# Tuning a minibinder against an archaeal sulfur carrier

The target is the molybdopterin synthase sulfur carrier subunit from Archaea.

Target sequence: MKITVKFFSEHRKVIGKEKIEMNISRDTKISDVLNILTEEYPELDKLRRSTLVSLNHEYTEMNKILKENDELAFFPPVGGG

Starting binder sequence: SEREAFSIWVEFLLKGQERGLSDEGFYRLSRLYLAINAILAPEEEAGRPPSLSSEEIRRLFQRELDEIFQ

Predicted starting complex, target first:
């Protein structure tokens, strides 16, 4: 199944693109996508702990299972709490 | 709500990206999100009604986006 992944700021710089399309299997979680990308782009490992994610423009959890045509966006942290 | 403010922020980040949002533009929108969240989060934690409506939040983001690309 196909999903779209969008990147901003530091994530965009590491990936070299604003967006990609990925083919994933059923039962793939958002965290699995980040793991796959980190294998290809190891510099993402420095960003993982603090990476924010949205699913279809909304807040979500990393353990959420993805569906066909879902849109993810990954962001760096935007401030301290 | 905080989740609503988050969703509006993401919406405007994506709108900006379509127009070629710079890293500076990203941080301007993100600083605005942080300012809005600083108002909303204590209210939500205390169980108080939000002092900013969705419409007001969208207007703030739209103004910022317009300034980024003017």
């Amino acid at each position: 199944m196909k999903i779209t992944v969008k990147f901003f700021s530091e994530h965009r710089k590491v990936i070299g693109k604003e967006k990609i399309e990925m083919n994933i299997s059923r039962d793939t979680k958002i965290s699995d996508v980040l793991n796959i990308l980190t294998e290809e782009y190891p510099e993402l490992d420095k960003l993982r702990r603090s990476t924010l994610v949205s699913l279809n423009h909304e807040y979500t959890e990393m353990n959420k299972i993805l569906k066909e045509n879902d849109e993810l966006a990954f962001f760096p942290p935007v401030g301290g709490g | 709500s905080e989740r609503e403010a988050f969703s509006i922020w993401v919406e405007f980040l994506l709108k900006g990206q379509e127009r070629g949002l710079s890293d500076e533009g990203f941080y301007r929108l993100s600083r605005l999100y942080l300012a809005i969240n600083a108002i909303l989060a204590p209210e939500e934690e205390a169980g108080r009604p939000p002092s900013l409506s969705s419409e007001e939040i969208r207007r703030l983001f739209q103004r910022e986006l317009d300034e980024i690309f003017q």

Every structure and binding effect described here comes from computational prediction, not measurement.

## Helix 1 beside the target's Phe8

The first variant makes the edit Gln17Ile in the binder's helix 1 and is predicted to bind worse. Gln17 hydrogen-bonds to the backbone of target Phe7 and lies against target Phe8 and Glu18. Isoleucine's side chain cannot form that bond, which probably explains the loss, although the variant cannot be placed reliably on the target. The starting sequence remains the working design.

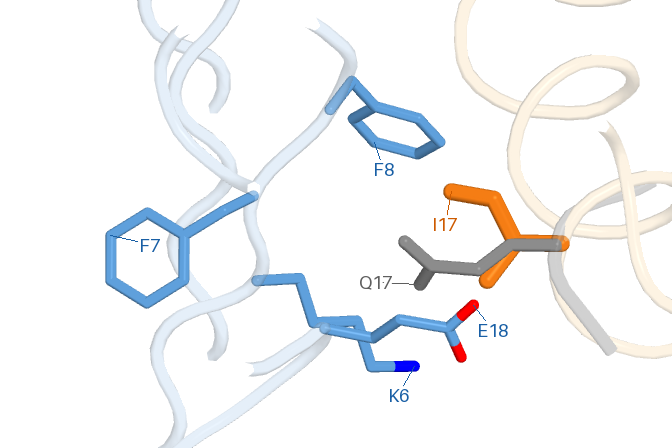
Gln17Ile laid onto the earlier design's pose, with the old side chain gray, the new one orange, and target Lys6, Phe7, Phe8 and Glu18 blue. Throughout, dashed lines are the polar contacts of just the one model drawn; the description keeps to bonds found in a majority of the models.

With Gln17Asn, the modelled interface deteriorates sharply. Asparagine keeps the amide but is one methylene shorter, so it may not reach the target backbone. The pose is too uncertain to confirm this.

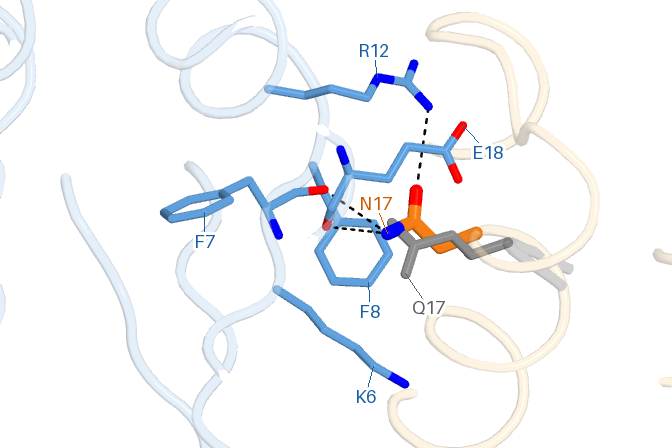
Gln17Asn with target Lys6, Phe7, Phe8, Arg12 and Glu18.

Leu14Arg, a turn earlier in the helix, is predicted to bind far worse. Leucine nestles among target Lys6, Phe8 and His57. No dependable pose emerges for arginine, but a long, positive side chain would plausibly fit poorly beside the lysine.

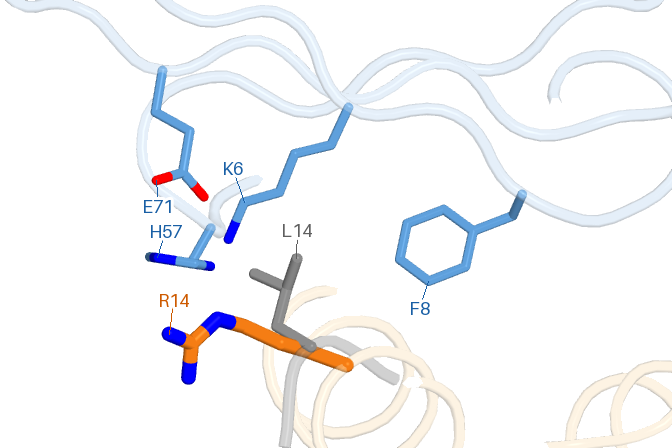
Leu14Arg with target Lys6, Phe8, His57 and Glu71.

## Helix 2 and the target's aromatic patch

Phe26Gln, in the binder's helix 2, is predicted to bind worse. The ring covers a largely nonpolar patch formed by target Phe8, Ser9, Phe75, Pro76 and Val78. The variant's placement is uncertain, but a flexible, polar side chain is probably a poor substitute on such a surface.

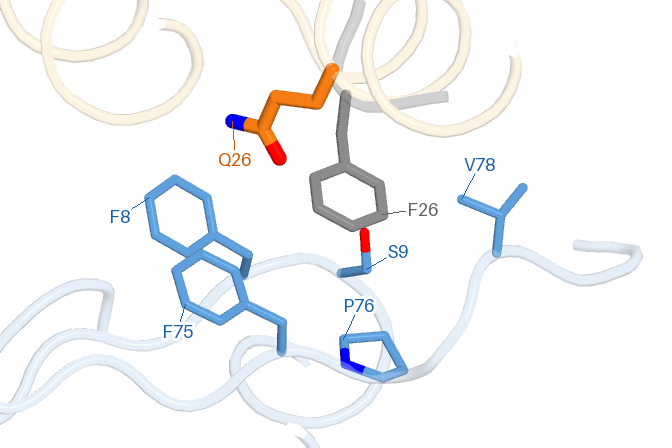
Phe26Gln with target Phe8, Ser9, Phe75, Pro76 and Val78.

At the same position, Phe26Arg makes the modelled interface deteriorate greatly. Again there is no trustworthy pose to inspect. Both substitutions remove the ring, and arginine may pay extra for bringing positive charge near target Arg12 and Lys13. The binder keeps Phe26.

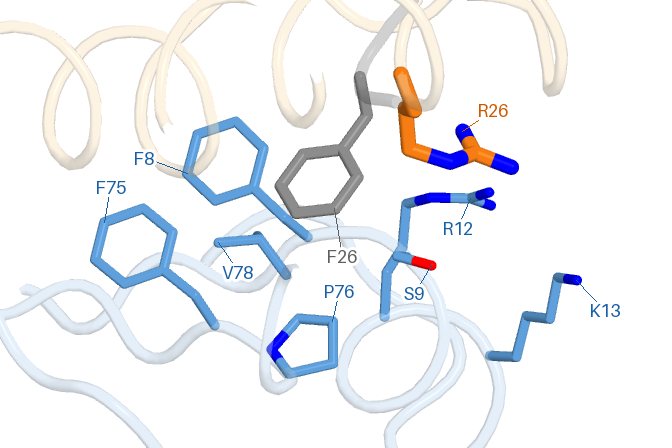
Phe26Arg laid onto the earlier design's pose, with target Phe8, Ser9, Arg12, Lys13, Phe75, Pro76 and Val78.

## Along the face of helix 1

Arg3Met, near the start of helix 1, leaves predicted binding about the same. Arginine rests against target Tyr59, whereas methionine only grazes it, suggesting that this contact contributes little here. The edit is not kept.

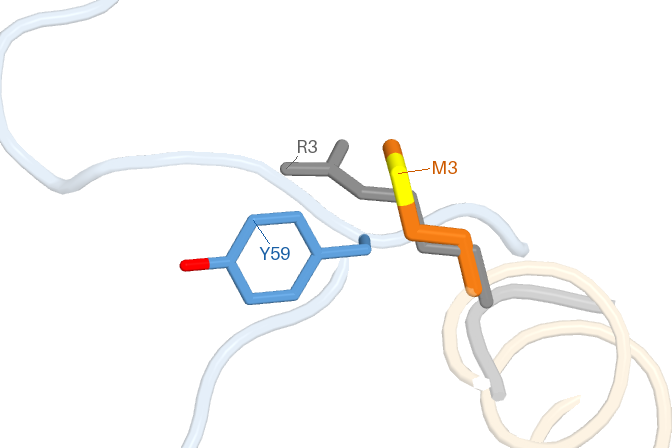
Arg3Met with target Tyr59.

With Leu13Ser, midway along helix 1, the modelled interface improves. Both side chains touch target Phe8, but contacts shift elsewhere. Binder Phe6 trades target Glu58 for Leu52, binder Tyr27 and Leu34 gain packing against target Ser9 and Gly79 respectively, and binder Ser30 leaves target Val78. The smaller residue may let both helices settle differently. Ser13 enters the working design.

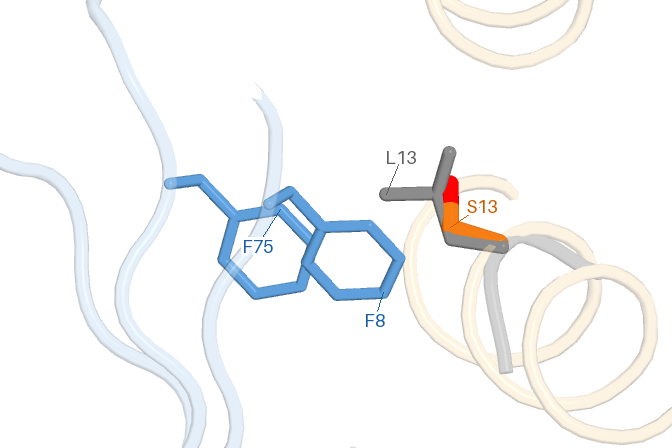
Leu13Ser with target Phe8 and Phe75.

Gln17Asn, now made alongside Ser13, is predicted to bind far worse. This time the contacts can be read: asparagine still touches target Phe8, but loses the bond to the target's Phe7 backbone and the contact with target Glu18. That supports the idea that glutamine's reach matters, and Gln17 stays.

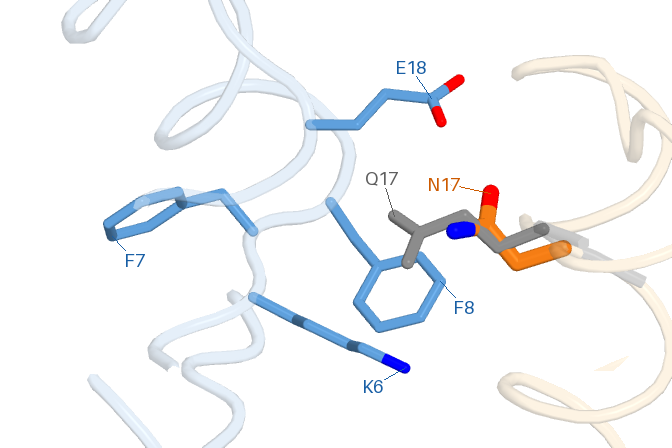
Gln17Asn with target Lys6, Phe7, Phe8 and Glu18.

The modelled interface deteriorates with Trp9Leu, also in helix 1. Tryptophan spans target Leu52, Phe75 and Val78, while leucine reaches only Val78. Binder Arg3 gains a hydrogen bond to the backbone of target Tyr59, but this apparently cannot make up for the lost nonpolar coverage. Trp9 is retained.

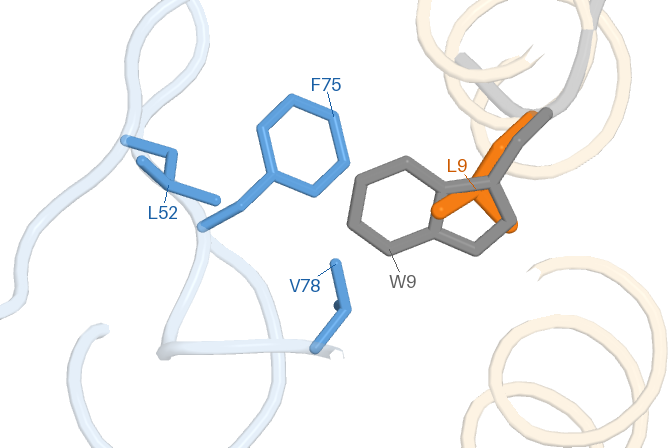
Trp9Leu with target Leu52, Phe75 and Val78.

## Polar and charged contacts around the patch

Glu11Asp shortens an acidic side chain in helix 1 and is predicted to bind better. Glutamate only brushes target His57, whereas aspartate hydrogen-bonds to it. With the charge unchanged, the likely benefit is a better-placed, less mobile carboxylate. Asp11 joins Ser13 in the working design.

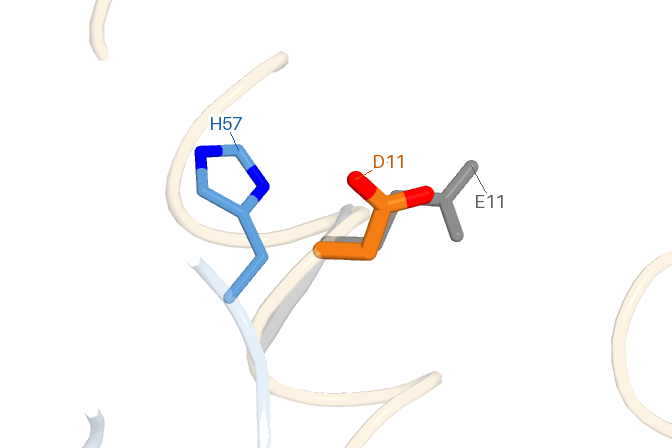
Glu11Asp with target His57.

On helix 2, Asp23Phe is predicted to bind worse and is dropped. Aspartate forms salt bridges with target Arg12 and Lys13. Phenylalanine lies against both, and against target Ser9, but cannot complement their charge, and binder Tyr27 loses its packing on that serine. Charge pairing seems more useful here than bulk.

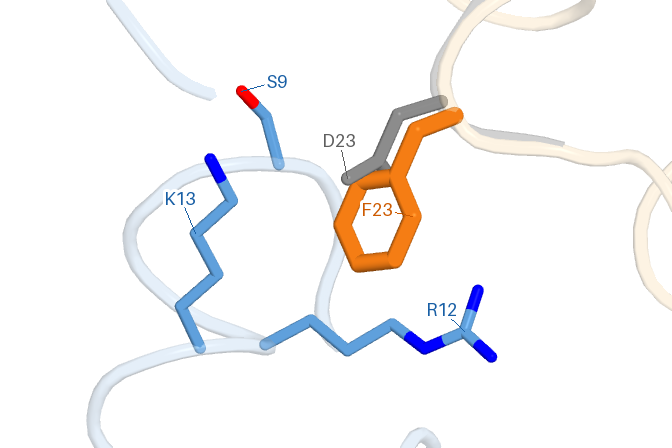
Asp23Phe with target Ser9, Arg12 and Lys13.

Back on helix 1, Leu14Asp makes the modelled interface deteriorate severely. Aspartate gains a salt bridge to target Lys6 and still meets target His57, but leaves target Phe8 and sits near the like charge of target Glu71. Although some contacts form elsewhere, binder Glu18 loses its own bridge to that lysine, and binder Ser7 loses its bond to the target's Tyr59 backbone. Since both charges fare badly at position 14, the site probably needs nonpolar packing. Leucine stays.

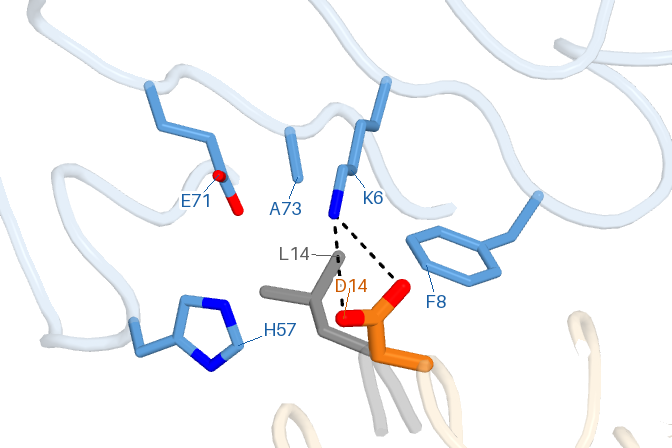
Leu14Asp with target Lys6, Phe8, His57, Glu71 and Ala73.

In the binder carrying Asp11 and Ser13, Gln17Asn is predicted to bind much worse. Asparagine touches target Phe8 and finds a hydrogen bond to target Arg12, yet misses the target's Phe7 backbone. The bridge from binder Glu18 to target Lys6 also disappears. The new bond appears to be no replacement for these, and the working design is unchanged.

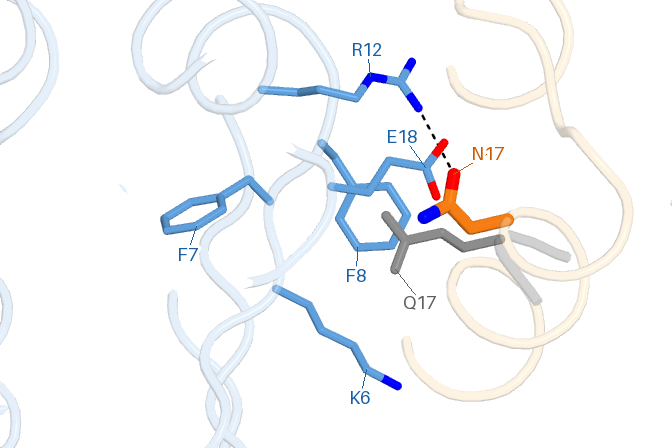
Gln17Asn with target Lys6, Phe7, Phe8, Arg12 and Glu18.

## The target's Phe75 and C-terminal tail

Val10Ala, in helix 1, improves the modelled interface. Valine contacts target Ser54, His57 and Phe75, while alanine keeps only Phe75, so the local contacts do not explain the gain. Nearby, binder Phe6 picks up target Val53 and Ser54, and binder Ser7 meets target Glu58, though binder Trp9 loses target Leu52. Less bulk may let this end of the helix sit more comfortably. Ala10 is carried forward.

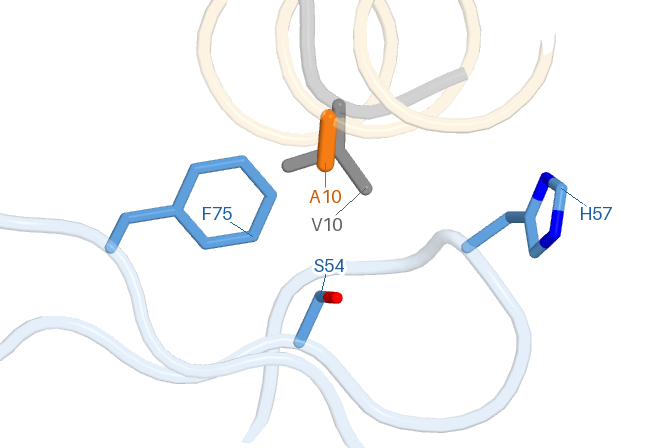
Val10Ala with target Ser54, His57 and Phe75.

A variant combining Tyr33Val and Leu34Gln in helix 2 is predicted to bind better. Valine preserves tyrosine's contact with target Val78, and glutamine touches both Val78 and Gly79 where leucine met only Gly79. Helix 1 adjusts too: binder Arg3 bonds to the target's Tyr59 backbone, binder Trp9 regains target Leu52, and binder Phe6 exchanges target Leu52, Val53 and Ser54 for Val78. Neither edit can be credited alone, and both enter the working design.

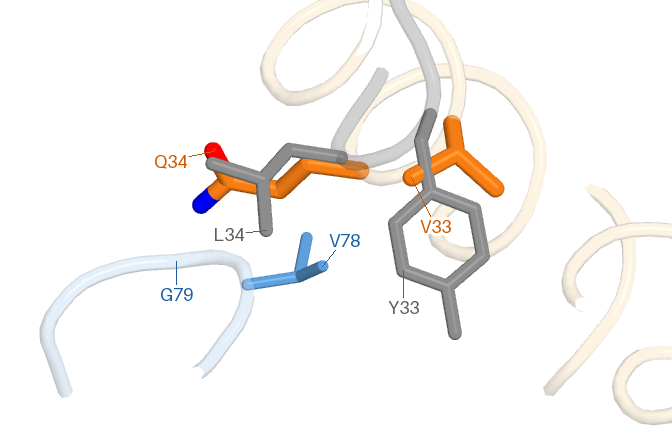
Tyr33Val and Leu34Gln with target Val78 and Gly79.

## The rim of the interface

With Glu18His in the binder's helix 1, the modelled interface deteriorates steeply. Glutamate forms a salt bridge with target Lys6, which a mostly neutral histidine is unlikely to maintain. This explanation is tentative because the variant has no reliable pose. The glutamate is kept.

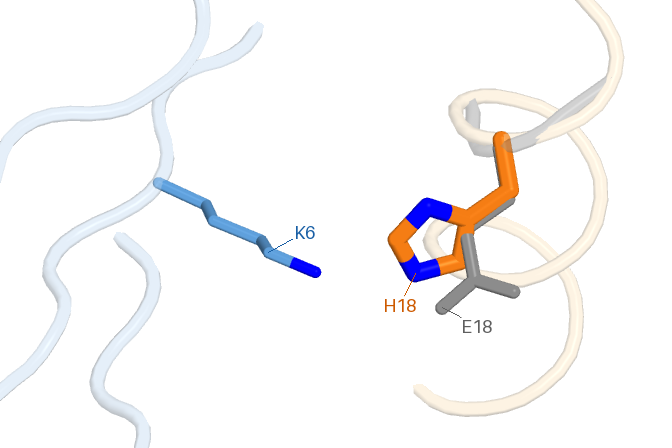
Binder Glu18His laid onto the earlier design's pose, with target Lys6.

Pairing Arg3Gln in helix 1 with Gln34Glu in helix 2 leaves predicted binding essentially unchanged. Arginine's bond to the target's Tyr59 backbone and its salt bridge with target Glu61 give way to simple packing against Tyr59. Binder Glu34 keeps the contacts with target Val78 and Gly79. The lost bonds may matter little, or the edits may offset each other. Neither is adopted.

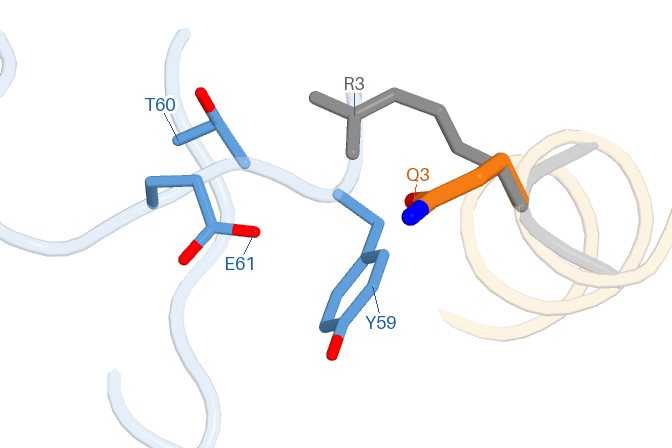
Arg3Gln with target Tyr59, Thr60 and Glu61.

## The whole interface

The best design carries Val10Ala, Glu11Asp, Leu13Ser, Tyr33Val and Leu34Gln. It is predicted to bind far better than the starting binder, and its interface is modelled with confidence.

Final binder sequence: SEREAFSIWADFSLKGQERGLSDEGFYRLSRLVQAINAILAPEEEAGRPPSLSSEEIRRLFQRELDEIFQ

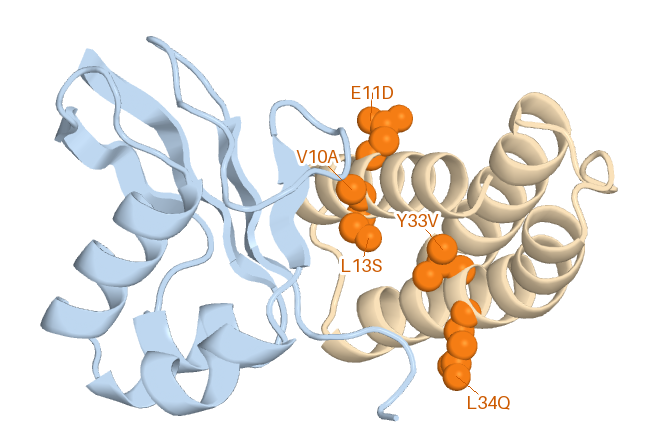
The final complex, with the target pale blue, the binder pale orange, and side chains that differ from the start as orange spheres.

Against this target, the predictions favor nonpolar coverage of the surface around its Phe8, Phe75 and Val78. On the binder, that means aromatic rings at positions 9 and 26 and leucine at 14. Small side chains are favored in between, alanine at 10 and serine at 13, perhaps because they let the larger residues settle. Binder Val33 and Gln34 are favored as a pair against the target's tail, while position 3 appears tolerant.

Around this center, the preferred polar residues match their partners in length and charge. Binder Gln17 reaches the target's Phe7 backbone, and binder Asp11 bonds to target His57. Acidic residues at binder positions 18 and 23 pair with the target's positive charges, the former with Lys6 and the latter with Arg12 and Lys13.

The predictions argue against a charge at binder position 14, a shorter or nonpolar side chain at 17, removing the rings at 9 or 26, and giving up the acids at 18 or 23, even when the substitute makes a new contact of its own.